# Redesigning a two-helix minibinder against a YbaK-type domain

Target, the YbaK/aminoacyl-tRNA synthetase-associated domain-containing protein from Oceanospirillaceae: MSIAHNLATYLNDQAIHYQTITHDESHTASDSARSANIPMHNMIKAILLKNGDNYLIALIPADHRLDIHNVNKTLSSHWSIASESELTKVFQDCIPGSIPAVPAAYHLSAIWSSCIADIDRIYMESGDDHALIGMSNRQFMSLIATQTHGDISHSSMSYPPSSAQFDAEDNGAEY

Binder, the starting 70-residue minibinder: DDDEIKEIIILIASLILQLIKLIIQLYYSIKKGNKAIAKILFKNVKNAYPQLIKLYSELKKAIKEKEGEQ

This is the structural model for those sequences.
């Protein structure tokens, strides 16, 4: 049981104060949040986007769905949701479904949902399906605040949140 | 307190380093003709200034609170 190497190295290099929270094995950010007794809104999920040969990470609360139309409106671009195989190639040190919300650890840019700025404690996947990372908003914002943000996600209270990648690909079970 | 002031100073230093990296990345994205990435990096460079101002304001507040305790 260990968090992803790229994540640990990056957080330590940036002198980020974080906590590791262990939980029972899970396959989605929603399941990890429930297993760790963490509010889903405080759990940030990462969705891999692509445009040609370029990748970008969208960051949204686990209880939200990505609005890809608003992503593209905000960026004046044509980003689409990357495949699971592309996700695996980018996050080689992560167990599937456990993608950390720290794109800079993987040399990627991000776009984040503006509501994240109002969340007091941030949790995320660690790359390990038995552990989450927790930190203060100030610590998390130091990692992403220079990145573009906007109204790129909406509450999914009518549907249980699932893995961010599955939601974004619109091929995962909503439940 | 002193730990909060130290934390904010470290975050300002980290942000300055991030800005330098963004500017370098922006230069190379323009040189390569990668318009999709260049658009994002340009926005991110513009975002760095207000974030520095925000952290500076937080630092001033933390210093003032420390002085008020003394």
């Amino acid at each position: 049981m260990s968090i992803a190497h790229n994540l640990a190295t990056y957080l330590n290099d940036q002198a980020i104060h974080y906590q590791t929270i262990t939980h029972d094995e899970s396959h989605t950010a929603s399941d990890s949040a429930r297993s760790a007794n963490i509010p889903m809104h405080n759990m940030i999920k990462a969705i891999l986007l692509k445009n040609g040969d370029n990748y970008l990470i969208a960051l949204i609360p686990a209880d939200h769905r990505l609005d890809i139309h608003n992503v593209n409106k905000t960026l004046s671009s044509h980003w689409s949701i990357a495949s699971e195989s592309e996700l695996t190639k980018v996050f080689q040190d992560c167990i599937p479904g456990s993608i950390p919300a720290v794109p800079a650890a993987y040399h990627l840019s991000a776009i984040w949902s503006s509501c994240i700025a109002d969340i007091d404690r941030i949790y995320m996947e660690s790359g390990d399906d038995h552990a989450l990372i927790g930190m203060s908003n100030r610590q998390f914002m130091s990692l992403i605040a220079t990145q573009t943000h906007g109204d790129i996600s909406h509450s999914s209270m009518s549907y249980p949140p699932s893995s961010a990648q599955f939601d974004a690909e619109d091929n995962g079970a909503e439940y | 307190d002193d730990d909060e002031i130290k934390e904010i100073i470290i975050l300002i230093a980290s942000l300055i380093l991030q800005l330098i990296k963004l500017i370098i990345q922006l230069y190379y994205s323009i040189k390569k003709g990668n318009k999709a990435i260049a658009k994002i990096l340009f926005k991110n460079v513009k975002n760095a200034y207000p974030q520095l101002i925000k952290l500076y304001s937080e630092l001033k507040k933390a210093i003032k609170e420390k002085e008020g305790e003394q």

## The site

Domains of this family are best known for removing wrongly attached amino acids from tRNA. The binder was a pair of helices joined by a short loop, and both helices lay against the target. In the starting design, helix 1 ran past target Q14, R138, S142 and T146. Binder L11 packed against the target's R138, while Q18 hydrogen-bonded to the backbone of target S142. The loop residue N34 bonded to target N54. Helix 2 covered target T74, L75, S76 and W79 near its start, then A145 to T148, and its E58 formed a salt bridge with target R138.

Structures and outcomes alike were computed, not measured, so experiments might rank these designs differently.

## Helix 2 along T146, T148 and R138

The first step made the edits D3->E + I23->T + N44->Q + I53->A to the starting design, and predicted binding was reduced. The starting design remained the current lead. Binder residues 3, 23 and 53 had no steady target contact before or after, so the visible change was at position 44. N44 had packed on target T146 and Q147 and hydrogen-bonded to Q147 and T148, including the backbone of T148. Q44 kept the packing and the Q147 bond and gained one to target S109, but lost T148. The longer side chain may have reached past T148, though the other edits cannot be ruled out as contributors.

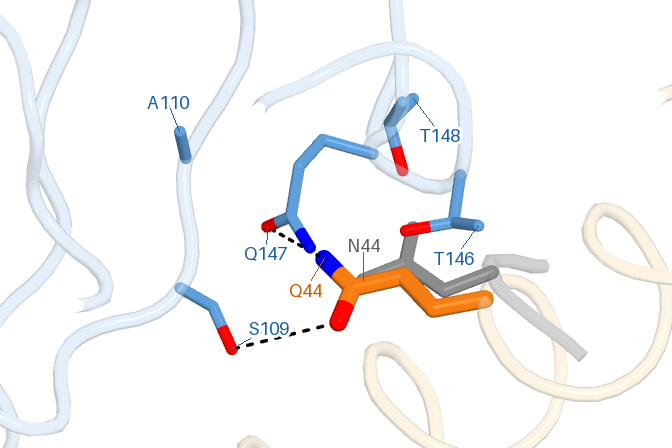
Close-up of N44->Q with target residues S109, A110, T146, Q147 and T148; the old side chain is gray, the new one orange and the target's residues blue. Dashes in these pictures mark polar contacts in a single prediction; the text counts only contacts that most of the models share.

The next step was K39->R + L41->V + Q51->D + E58->R. Computed binding went down sharply, and the current lead was kept. Before the edits, binder K39 hydrogen-bonded to the backbone of target S76, L41 lightly touched S109, Q51 packed on A145, and E58 held its salt bridge with R138. Afterwards the model gave no dependable placement for the binder, so the new contacts cannot be read. One likely contributor was E58->R, which set a positive charge where the target already had one in R138.

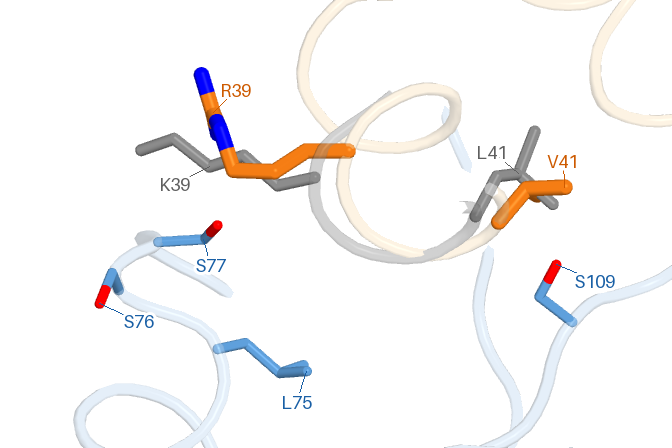
Close-up of K39->R and L41->V with target residues L75, S76, S77 and S109.

## Helix 1 along R138 and T146

Step L11->F + L15->I moved to the other helix. This variant was predicted to bind more tightly, and it became the current lead. Binder L11 had packed on target R138 alone, whereas F11 also covered M141 and S142. Position 15 went from a light touch on target T146 to packing against it, and the unedited Q18 gained both a hydrogen bond and packing there. In exchange, E7 lost its bond to target Q139 and S14 its bond to target Q14. The larger, aromatic F11 probably buried more of the target surface, but the two edits were not separated.

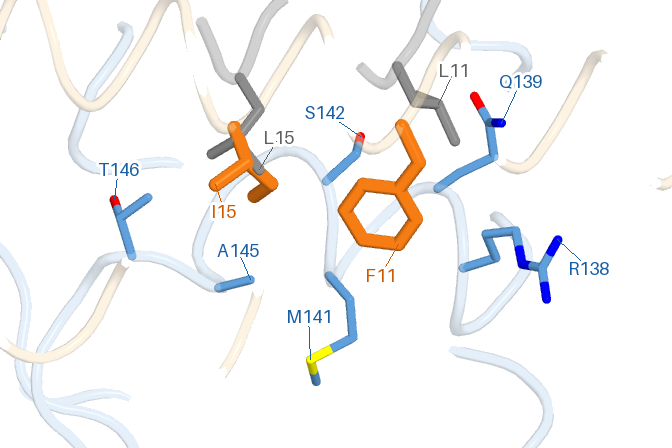
Close-up of L11->F and L15->I with target residues R138, Q139, M141, S142, A145 and T146.

From that lead, the step E7->K + F11->Y + K21->R + A48->P was modelled. Predicted binding was greatly reduced, and none of these edits was carried forward. F11 had been packing on target R138, M141 and S142, E7 had lightly touched R138, A48 had brushed T146, and K21 had no steady contact. The binder's placement became too uncertain to show what replaced them. Swapping the acidic E7 for a lysine beside the target's positive R138 may have contributed, but the share of each edit is unknown.

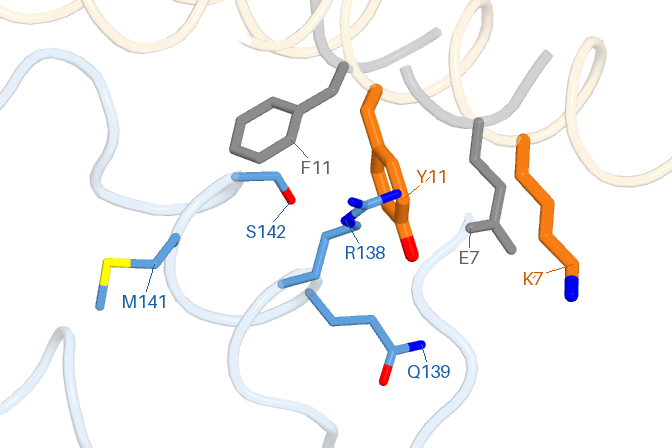
Close-up of F11->Y and E7->K with target residues R138, Q139, M141 and S142.

The following step, S14->A + Q18->D + K39->L + N47->D, was predicted to bind much more weakly, so the current lead stood. This time the lost contacts could be seen. Q18 had hydrogen-bonded to target T146 and to the backbone of S142, but D18 only packed on T146. N47 had bonded to the backbone of target T146 and Q147, and D47 made no steady contact. L39 lost the bond to the backbone of target S76, and A14 lost a light touch on S142. Nearby, K43 let go of the T74 backbone and of L75 while packing on T148 instead, N44 lost its bond to Q147, and Q51 gained one to the A145 backbone. The swap of neutral amides for negative charges at 18 and 47 probably suited these contacts poorly.

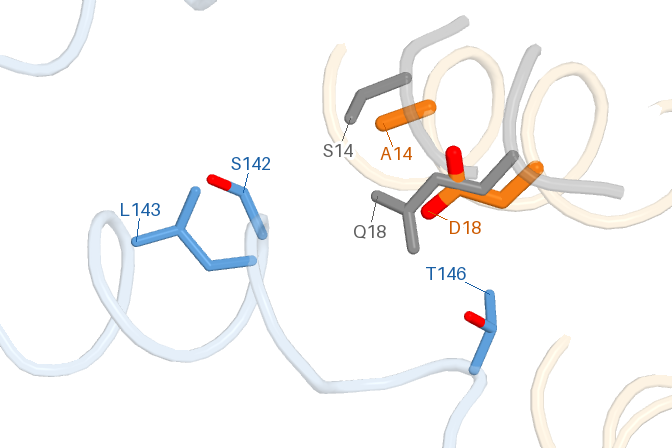
Close-up of Q18->D and S14->A with target residues S142, L143 and T146.

## The loop and helix 2 near N54 and S76

Step N34->Q + K39->L + A48->H + Q51->V left computed binding lower, and the lead did not change. Binder Q34 only grazed target N54, where N34 had hydrogen-bonded to it. L39 again lost the bond to the S76 backbone. H48 did pack on target T146, and V51 still packed on A145, but Q18 and L22 no longer packed on T146. A nonpolar leucine side chain cannot replace the hydrogen bond of K39, which may explain part of the loss.

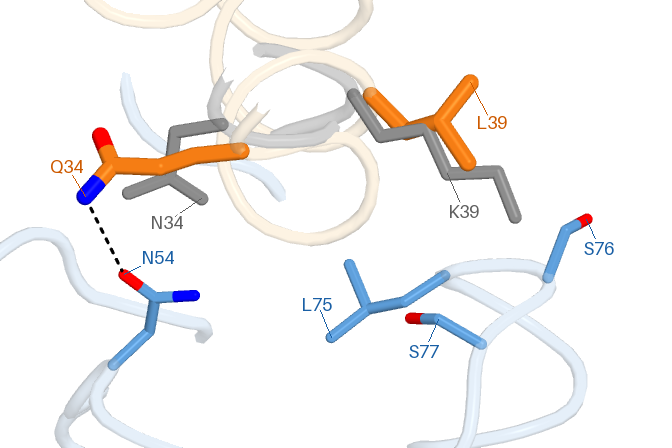
Close-up of K39->L and N34->Q with target residues N54, L75, S76 and S77.

## The Q14 corner and the N51 to W79 patch

For the step I10->N + S14->N, predicted binding was essentially unchanged, and the current lead was retained. Binder N14 hydrogen-bonded to the backbone of target Q14 and packed on that residue, where S14 had only touched S142. N10 made light contact with target Q14 and A15, where I10 had none that was steady. These additions looked favorable, and the contacts do not explain why they brought no gain.

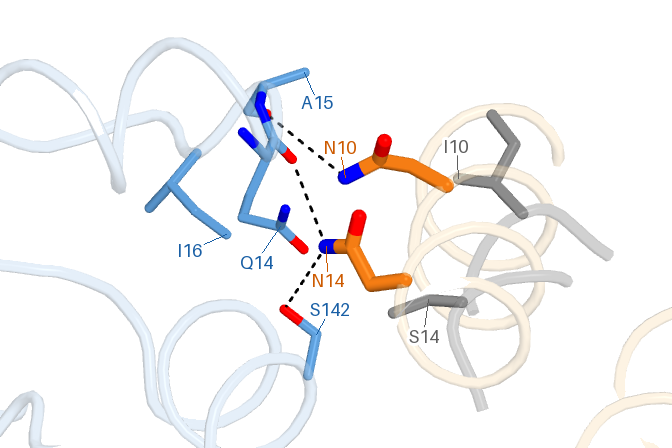
Close-up of S14->N and I10->N with target residues Q14, A15, I16 and S142.

Next came S14->N + K31->A + A36->D + I37->M, again starting from the lead with F11 and I15. Predicted binding was improved, and all of these edits were carried into the new current lead. N14 made the same contacts with target Q14 as in the previous step. D36 hydrogen-bonded to target N51, where A36 had only brushed N51, N54 and W79. M37 packed on W79 as well as N54, while I37 had packed on N54 alone. Position 31 had no steady contact either way, and K43 stopped packing on L75. Since S14->N had brought no gain alongside I10->N, the new contacts at 36 and 37 may have mattered, but no step isolated them.

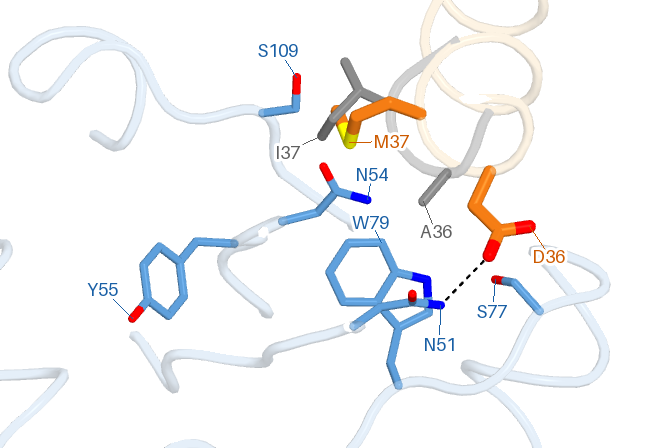
Close-up of I37->M and A36->D with target residues N51, N54, Y55, S77, W79 and S109.

## Both helices around N54, T146 and S142

Step L17->S + L22->Y + N34->Y + N44->Y took computed binding far down, and the lead stayed in place. It had relied on N34 bonding to target N54 and on N44 reaching target T146, Q147 and T148, with lighter touches from L17 on Q14 and from L22 on T146 and Q147. No trustworthy placement emerged for the variant. Tyrosine is much bulkier than asparagine and may not have fitted at 34 or 44, though the edits cannot be told apart.

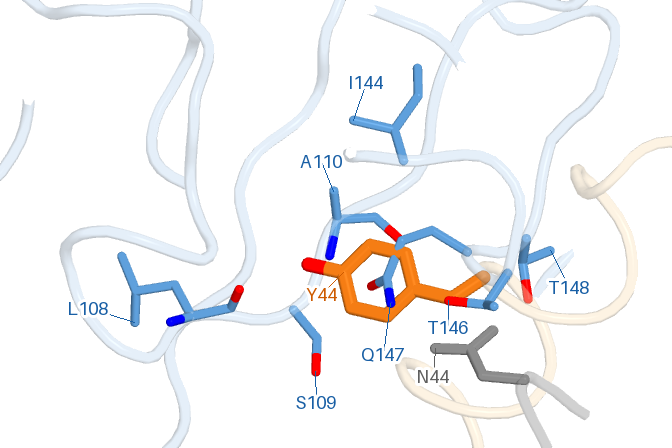
Close-up of N44->Y, laid onto the earlier design's pose, with target residues L108, S109, A110, I144, T146, Q147 and T148.

The step F11->I + Q18->M + K39->E + K43->P was predicted to bind more weakly than the current lead, which was kept. I11 still packed on target R138 and S142 but lost M141 and A145. M18 gave up the hydrogen bonds to T146 and the S142 backbone for light touches on Y10, S142 and L143. E39 lost the S76 backbone, and P43 the T74 backbone. I15 and M37 also lost packing, on T146 and W79 respectively. E4 and E7 formed salt bridges with target R138, and E7 bonded to Q139, yet these gains did not offset the rest. The loss of polar side chains at 18 and 43 is a plausible part of the cause.

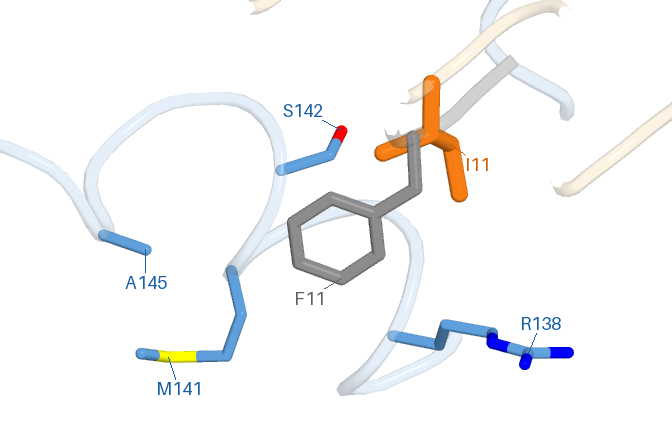
Close-up of F11->I with target residues R138, M141, S142 and A145.

## The S109 edge and its neighbors

With I16->K + L41->K, predicted binding was unchanged, and the lead was not replaced. K41 gained a hydrogen bond to target S109, which L41 had barely touched, while position 16 made no steady contact before or after. A single polar contact here may be worth little.

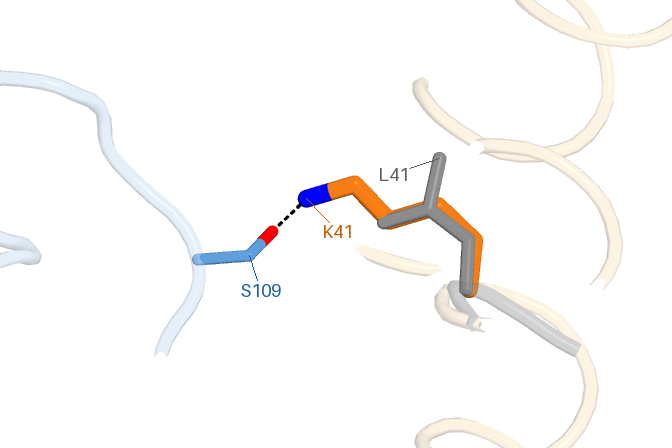
Close-up of L41->K with target residue S109.

Step I10->N + N44->Q also left computed binding about level, so the lead stood. N10 hydrogen-bonded to the backbone of target Q14 and A15. Q44 bonded to target S109, Q147, T148 and the A110 backbone, giving up only the T148 backbone, and E7 gained a salt bridge with R138. The richer set of contacts did not translate into a predicted gain, and the contacts do not show why.

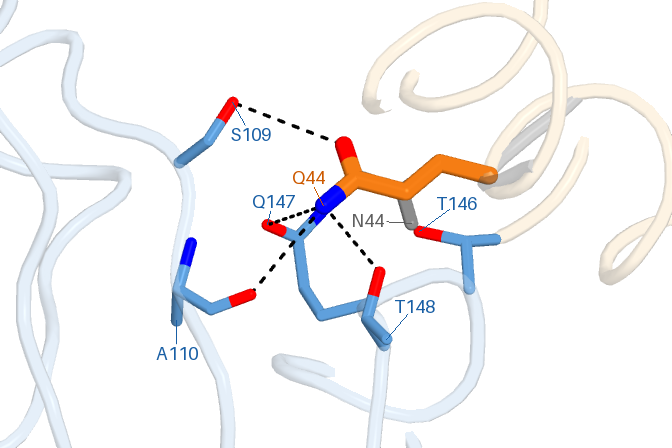
Close-up of N44->Q with target residues S109, A110, T146, Q147 and T148.

When L41->K + N44->Q were combined, predicted binding was reduced, and the current lead remained. K41 and Q44 both hydrogen-bonded to target S109, but Q44 lost T148 entirely, as it had in the first step. The added bonds to S109 perhaps did not make up for that loss.

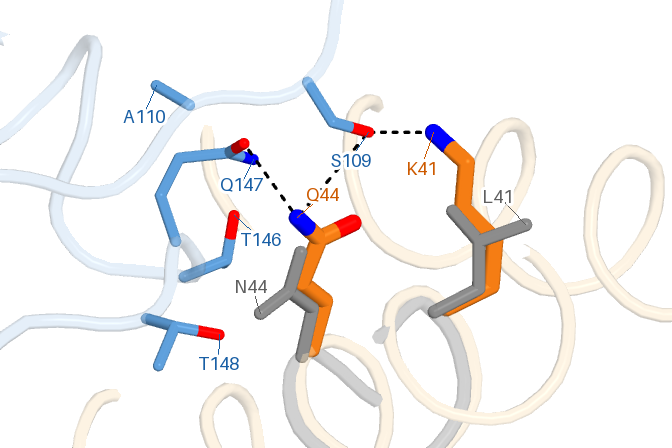
Close-up of N44->Q and L41->K with target residues S109, A110, T146, Q147 and T148.

## The M141 and W79 patches

Step F11->L + M37->H was predicted to bind much more weakly, leaving the lead unchanged. L11 kept target R138 and S142 but lost M141 and A145. H37 only touched N54 and S109, where M37 had packed on N54 and W79. E4 gained a salt bridge with R138, E7 a bond to Q139, and I8 packing on R138. The smaller side chain at 11 probably covered too little of the target, although M37->H may have cost as much.

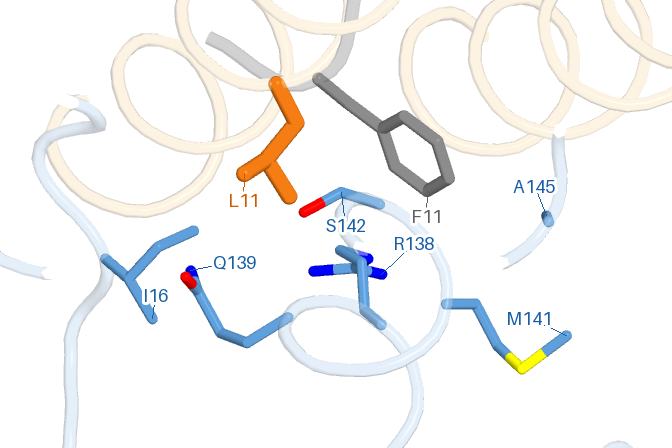
Close-up of F11->L with target residues I16, R138, Q139, M141, S142 and A145.

With Q25->F + N34->E + M37->F + L55->V, computed binding went down by a wide margin, and the current lead was kept. It had N34 bonded to target N54, M37 packed on N54 and W79, and light touches from Q25 on H107 and L55 on R138. The variant's placement was unreliable, so its contacts offer no explanation.

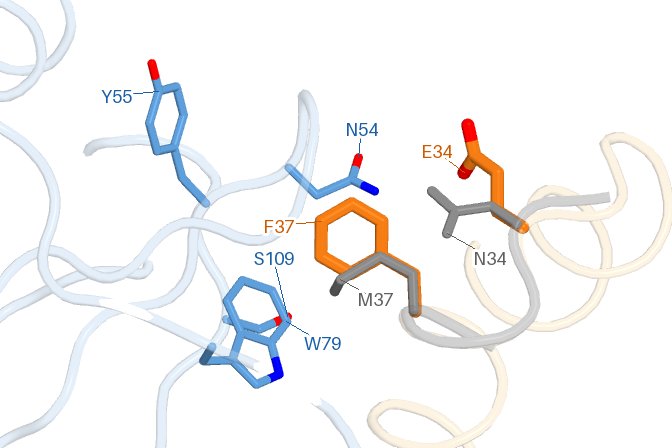
Close-up of M37->F and N34->E with target residues N54, Y55, W79 and S109.

## The resulting design

The best design overall was the lead carrying L11->F + S14->N + L15->I + K31->A + A36->D + I37->M. It is predicted to bind far more tightly than the starting design, with a confidently modelled interface.

Best design: DDDEIKEIIIFIANIILQLIKLIIQLYYSIAKGNKDMAKILFKNVKNAYPQLIKLYSELKKAIKEKEGEQ

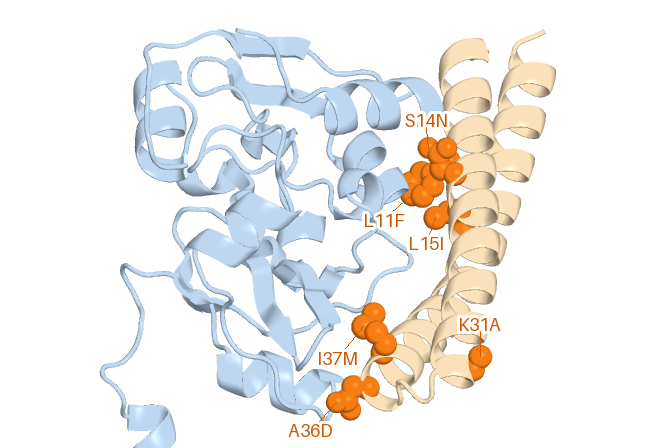
The whole final complex, with the target in pale blue, the binder in pale orange and the side chains that differ from the start as orange spheres.

## What this target wants from a binder

On helix 1, the predictions favor a large aromatic side chain at 11, set against target R138, M141, S142 and A145. Tyrosine, isoleucine and leucine there all came in weaker variants, though always with other edits. They also favor isoleucine at 15 against T146, and a neutral polar glutamine at 18 for T146 and the S142 backbone. Asparagine at 14 suits the Q14 backbone, but its own value is unproven.

Around the loop, N34 is best kept for target N54, since glutamine, tyrosine and glutamate all appeared in weaker variants. Aspartate at 36 for N51 and methionine at 37 over N54 and W79 came in together with a gain.

On helix 2, the favored pattern is lysine at 39 and 43 for the S76 and T74 backbones, and asparagine at 44 and 47 for the stretch from T146 to T148. Glutamine at 44 was at best neutral.

The predictions advise against placing positive charge near target R138, where E58 forms a salt bridge, and against acids at 18 and 47. Proline within helix 2 is also a risk, as it generally disfavors helices and appeared only in weaker variants. Extra polar contacts at 10 and 41 brought no predicted gain, so holding the existing contacts looks more useful than adding new ones at the edge.